# Shaping a nanobody against a CHRD domain-containing protein

The target, a CHRD domain-containing protein from Bacillaceae: MYNDYFYIAELTGSQESPPVRTYADGTTLFHVSRKGNEIRYRLAANNIKNMTQAHIQVGRRNINGPVVAFLSSEGASLGEQETILEGFLTSADLTGPLKDKSISDLVDLMNAGKAYVNIHSKTYPNGEIRGKITQH

The starting nanobody: QVQLQESGGGLVQAGGSLRLSCAASGSTFNIIRMGWYRQAPGKQRELVAAITSRGDAVYANSVKGRFTISRDNAANTVYLQMNSLKPEDTAVYYCNVYRLRPDFTLLKYWGQGTQVTVSS

Co-folded model of the target and the binder:
């Protein structure tokens, strides 16, 4: 049984708007702290060439919206076929519409189905693979 | 522990079809991504197709339009329908699954592989 603090996103090109034809895919795990003031994340991506950015963005299905958090960190590629990023988010890491807001505001967006993970690359600067963040 | 049982490989003439199956058993709670990889002699293992828990699929360019991945979540089974087979599809095909544990651990499991041989 998983607790209410666990979220995942499963990212594919078919979920981009418009859809992107790519063999890349990704999995992002999120764990919201018991205090609700921090999110731990781990992103594993396959077959992304020249990743530029990884973001949490606001948007419903098929809608592209603004960036609210950066997931890009010091976790550089571990190999050409797999990239691993890990880190933590606090309120200081929130941007765009969530600037000066709390982690609980981001969690509210996630619970409402309005947050997604998007991975950008040099070939696909607006996003190569995307997935909605859902409670697991 | 997840155990993966692959089946459906064999020898087939070029232009023919095969359907691979891989059933997961054991500790199968929260299997998410499932997929197929292949390895030809002297080459590195490469992705063929993968499918998310929600049914979103991804394909290698070399197989797009010829292969279809699908899954049965109740049976924890992933399939690869392989049509219009070519000699260059000859390889050992491996099943791969991701399992999410409650402790924030993503576990990856591999099958033993099934041989696919396409003769001209």

The site lies mainly across the target's strands. The nanobody's CDR3 loop covers target F6, L29 and R42 and reaches N46 and E82. CDR1 meets target I8 and D25, while CDR2 lies over target E10, T12 and Y23.

Every structure here is modeled, and every binding outcome is a prediction drawn from those models rather than a measurement. Numbering runs sequentially along each chain, without an antibody scheme. Each round makes replacements in the baseline, the best nanobody so far.

## CDR3 and the strand surface

What happens when Y98R and L100I are made together in CDR3? Y98 hydrogen-bonds to target N46, while L100 touches target L29 and H136 and has a backbone hydrogen bond with Y2.

Predicted affinity stays about level, and the starting design remains the baseline. R98 forms a salt bridge with target E82, and I100 rests against target Y2, F6 and L29. Both replacements could be neutral, or their effects could cancel.

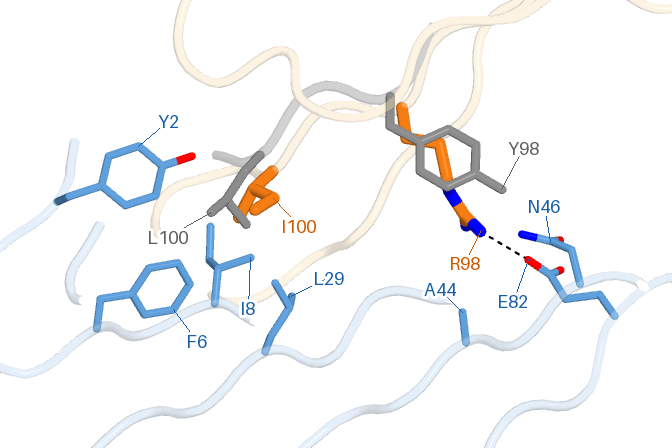
Y98R and L100I, with old side chains in gray, new ones in orange, and target residues including L29, N46 and E82 in blue. In every panel, a dashed line is a polar contact in that particular model; only those that persist from model to model count as bonds in the text.

How do R101V and P102G fare farther along the loop? R101 only grazes target Y2, and P102 leans against it.

Predicted affinity rises, and both replacements enter the baseline. Neither new residue holds a steady contact, but binder D103 now meets target F6 and H136, while binder N30 loses its hydrogen bond to H136. Exchanging rigid proline for glycine may let the loop settle differently, though neither replacement can be credited alone.

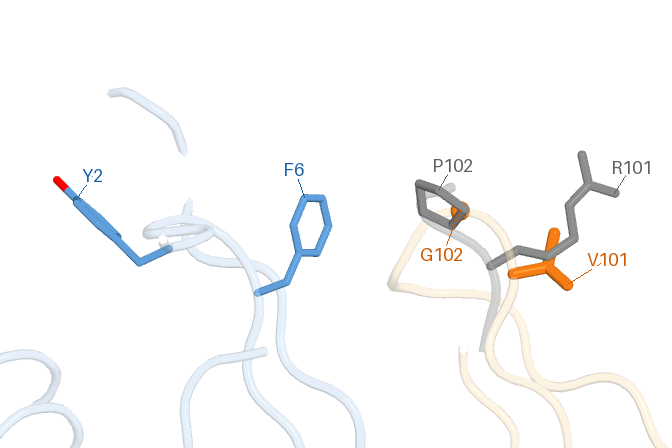
R101V and P102G beside target Y2 and F6.

What follows from pairing T52S in CDR2 with L100K? T52 lies against target E10, and L100 against target L29 and H136.

The design is predicted to bind far worse and is set aside. S52 and K100 keep the same partners, but binder D56 leaves target T12 and Q15, and binder D103 leaves H136. A charge beside nonpolar L29 may be costly, as may losing threonine's methyl group.

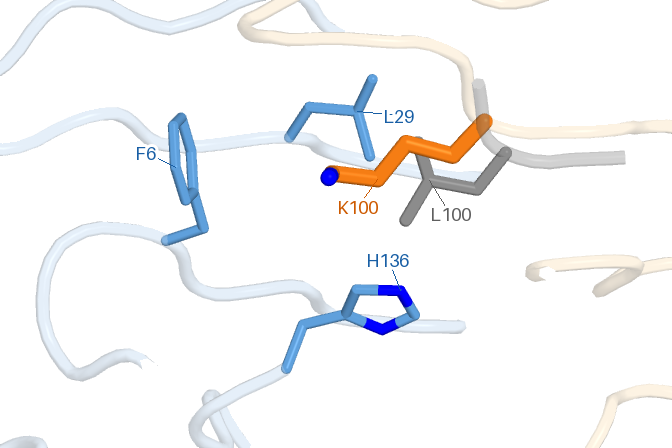
L100K with target F6, L29 and H136.

What does Y98W do where tyrosine hydrogen-bonds to target N46?

Predicted affinity falls sharply, so Y98 stays. Tryptophan only brushes target D25, T27 and N46, and binder R33, D56 and D103 each lose some packing. The larger ring, lacking tyrosine's hydroxyl, probably sacrifices the hydrogen bond and disturbs the surrounding fit.

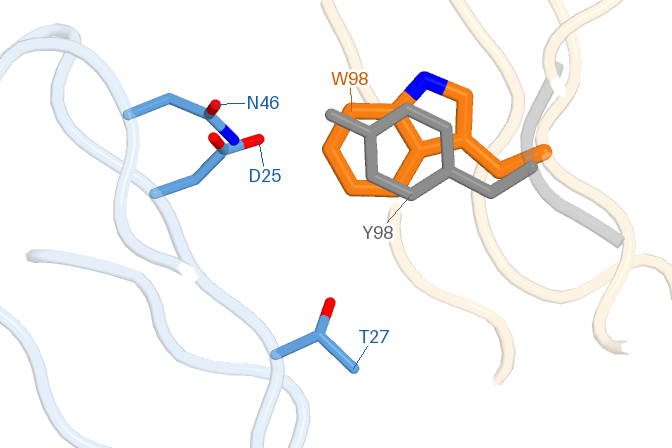
Y98W with target D25, T27 and N46.

## Around target E10 and L29

How does the interface respond to S53D with L100W? In CDR2, S53 hydrogen-bonds to target E10, partly through backbone, while L100 touches target L29 and H136.

Predicted affinity falls, and the baseline holds. The nanobody adopts a different pose, with D53 hydrogen-bonding to target H136 and W100 against target F6 and L29. Repulsion between aspartate and E10, tryptophan's bulk, or both could drive the move.

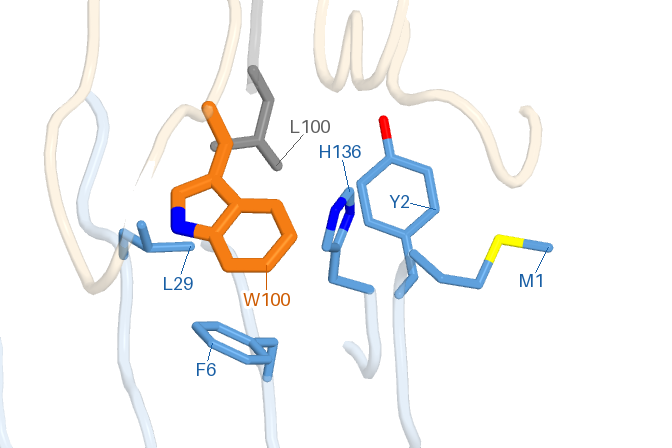
L100W among target Y2, F6, L29 and H136.

Do R54I and A57P in CDR2 make a difference? R54 skims target E10, K132 and T134, and A57 hardly reaches target S14.

Predicted affinity is essentially unchanged, and neither is kept. The new residues have no stable partners, although binder N30 gains contact with target H136. These positions seem to contribute little, since even removing a positive charge near K132 brings no net gain in this pair.

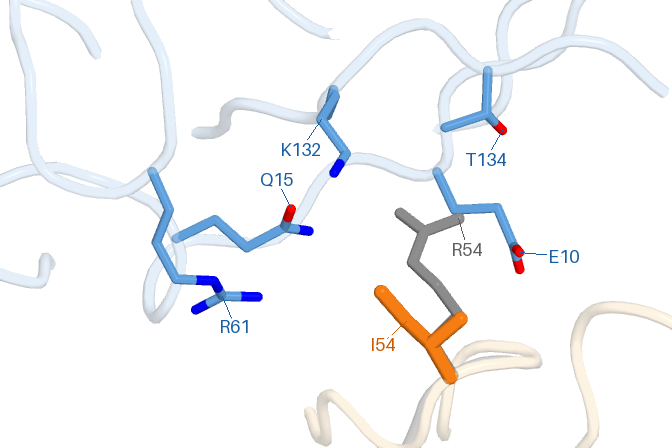
R54I near target E10, K132 and T134.

What about S53F with L100D? Again the serine starts out bonded to target E10, and the leucine beside target L29 and H136.

This pair is predicted to bind far worse and is dropped. F53 retains only the backbone hydrogen bond to E10. D100 keeps leucine's partners and adds a hydrogen bond to H136, but binder V58 loses target Y23, and binder D103 loses target F6 and H136. The missing serine hydroxyl and a charge against L29 are both plausible costs.

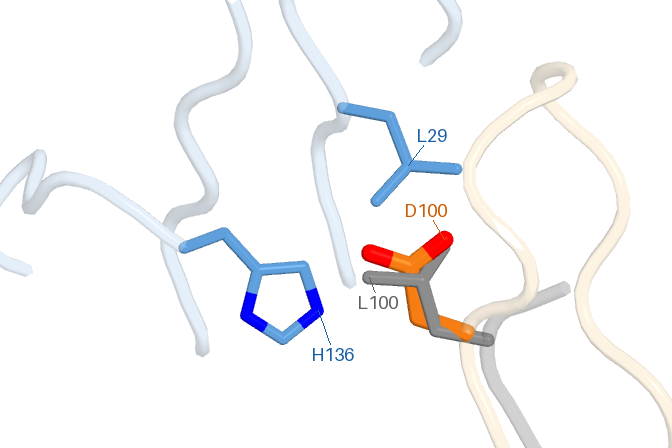
L100D with target L29 and H136.

What does L100I do alone, where leucine meets target L29 and H136?

The design is predicted to bind better, and I100 joins V101 and G102 in the baseline. Isoleucine touches the same residues, so the contacts do not explain the gain. It keeps leucine's size and nonpolar character but branches nearer the backbone, which may improve the fit.

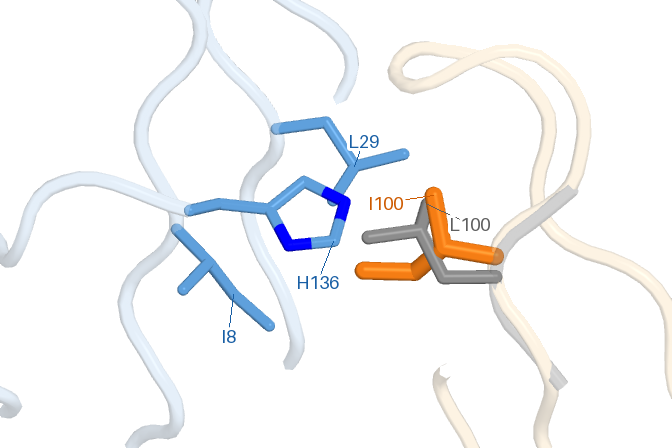
L100I with target I8, L29 and H136.

How do T52N and L106F fare together? T52 rests against target E10, and L106, in CDR3, against target T27.

Predicted affinity falls, leaving the baseline as it is. N52 trades E10 for a hydrogen bond to target T134, and F106 trades T27 for target L29 and R42. Binder L47 also loses target Y23, and binder D56 loses target Q15. The new contacts apparently do not repay those given up.

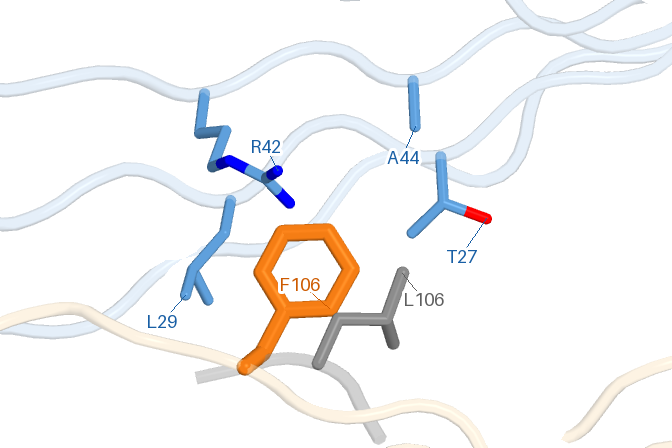
L106F among target T27, L29, R42 and A44.

## Around target E82, I8 and D25

What is the effect of K108A, at a CDR3 lysine that forms a salt bridge with target E82?

The nanobody is predicted to bind worse, so K108 stays. Alanine makes no lasting contact, and the pose shifts: binder R33 loses its salt bridge with target D25 and meets target I8 and E10 instead. The lysine's charge pair therefore seems to help orient the whole nanobody.

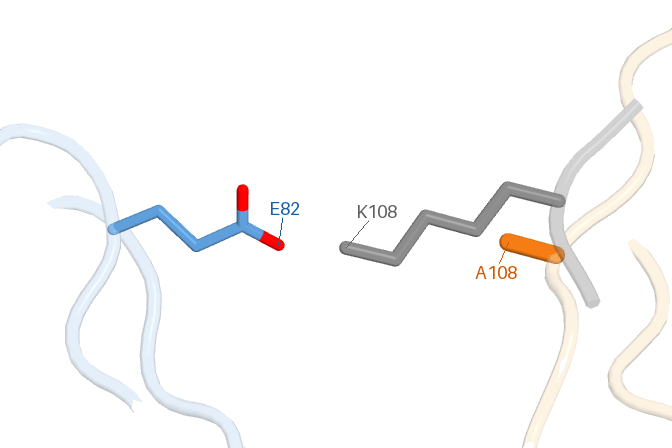
K108A opposite target E82.

What comes of I32Y in CDR1 with D56R in CDR2? I32 touches target I8, and D56 lies against target T12 and Q15.

Predicted affinity falls steeply, and both are discarded. In a shifted pose, Y32 touches target I8 and H136, and R56 moves to target T134. Binder R33 now forms a salt bridge with target E10, which binder T52 no longer touches. Either the added bulk or the reversed charge could displace the loops.

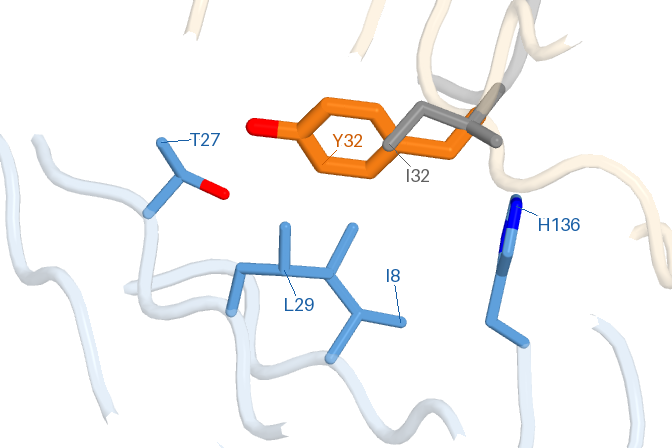
I32Y near target I8, T27, L29 and H136, with the old binder laid onto the new pose.

How does Y98R behave by itself, replacing the tyrosine bonded to target N46?

Predicted affinity falls, and tyrosine is retained. R98 again forms a salt bridge with target E82, but binder K108 already pairs with that residue, so the bridge may be poor compensation for leaving N46. In hindsight, Y98R and L100I may have offset each other in the first round, although the baseline differs.

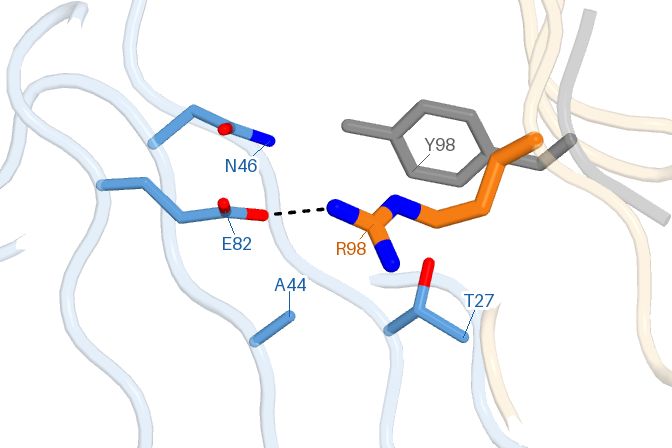
Y98R with target T27, A44, N46 and E82.

What happens with R33K in CDR1 and I100L? R33 lies against target D25 in a salt bridge, while I100 touches target L29 and H136.

The pair is predicted to bind far worse and is not carried forward. No reliable pose emerges, so new contacts cannot be assigned. Restoring leucine undoes an earlier gain, and lysine may be unable to reproduce the reach and bonding geometry of arginine.

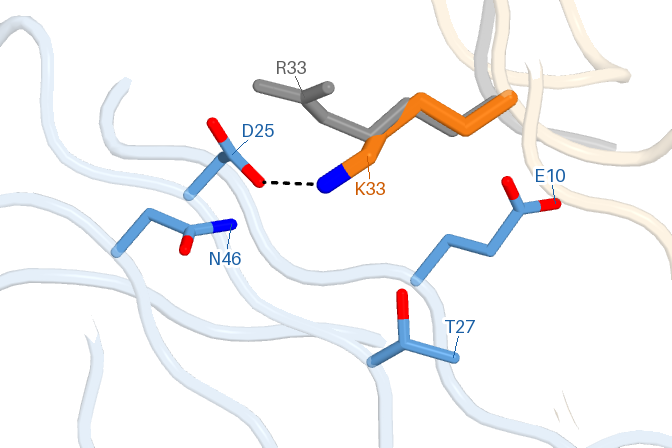
R33K with target E10, D25, T27 and N46.

## The middle of CDR3 and the flanks of the site

How do D103I and F104W affect the design? D103 touches target F6. F104 nestles among target F6, L29, F30, H31, R40, Y41 and R42, with a backbone hydrogen bond to R42.

Predicted affinity falls, and the baseline stands. I103 touches F6 and H31. W104 keeps the backbone bond but loses F6 and F30, and binder L106 leaves target T27. Phenylalanine may match this surface better than tryptophan, though D103I could share the cost.

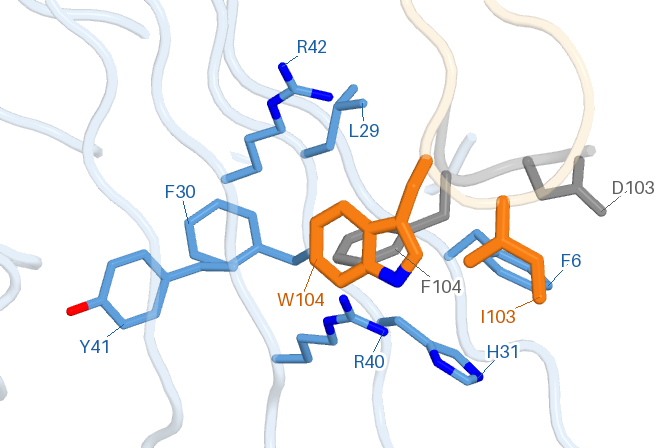
D103I and F104W among target F6, L29, F30, H31, R40, Y41 and R42.

What results from N30G with K108Y? N30, in CDR1, only grazes target H136, while K108 pairs with target E82.

Predicted affinity falls a long way, and neither is adopted. G30 has no steady partner, Y108 merely brushes target A44 and I84, and binder D56 loses target T12. Losing the salt bridge probably matters, as with K108A, and tyrosine's bulk or glycine's flexibility may add to the penalty.

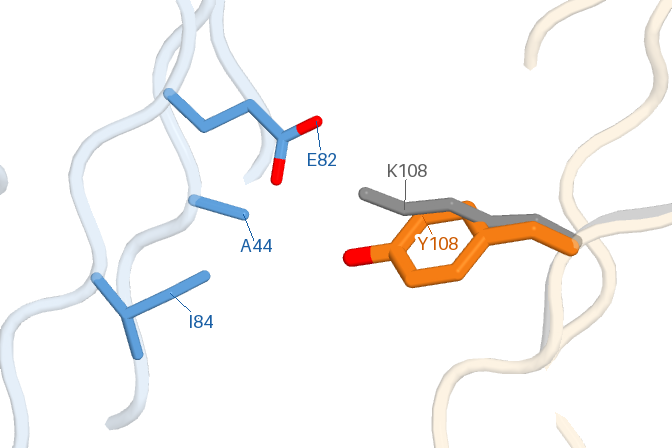
K108Y near target A44, E82 and I84.

## The whole interface

The best design overall carries L100I, R101V and P102G and is predicted to bind far better than the start: QVQLQESGGGLVQAGGSLRLSCAASGSTFNIIRMGWYRQAPGKQRELVAAITSRGDAVYANSVKGRFTISRDNAANTVYLQMNSLKPEDTAVYYCNVYRIVGDFTLLKYWGQGTQVTVSS

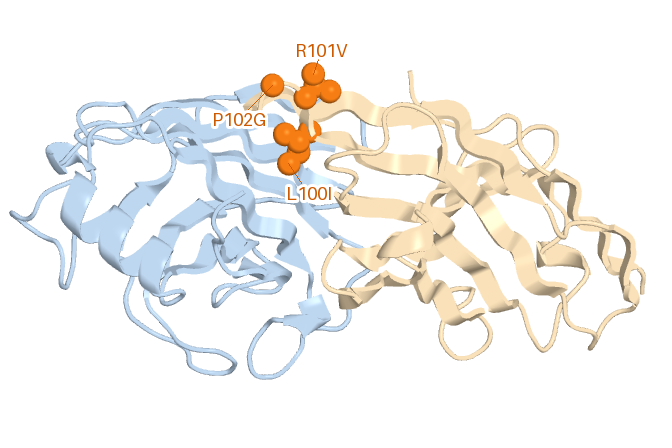
The final complex, with the target in pale blue, the binder in pale orange, and the replacements L100I, R101V and P102G as orange spheres.

The predictions favor a well-fitted nonpolar center in CDR3: isoleucine at binder position 100 against target L29 and H136, phenylalanine at 104 among target F6, L29 and R42, and leucine at 106 over target T27. Binder V101 and G102 help as a pair, perhaps through loop shape.

Around that center, they favor keeping specific polar partners: binder Y98 with target N46, binder K108 with target E82, binder R33 with target D25, and binder T52 and S53 with target E10. Single replacements support the choices at 98, 100 and 108. The others, along with keeping binder I32 and D56, rest on paired replacements and are less certain.

The predictions argue against charge or a large ring at binder position 100, tryptophan or arginine at 98, and giving up the salt bridge at 108. On this surface, a larger side chain or an added polar bond is not expected to help if it displaces contacts already in place.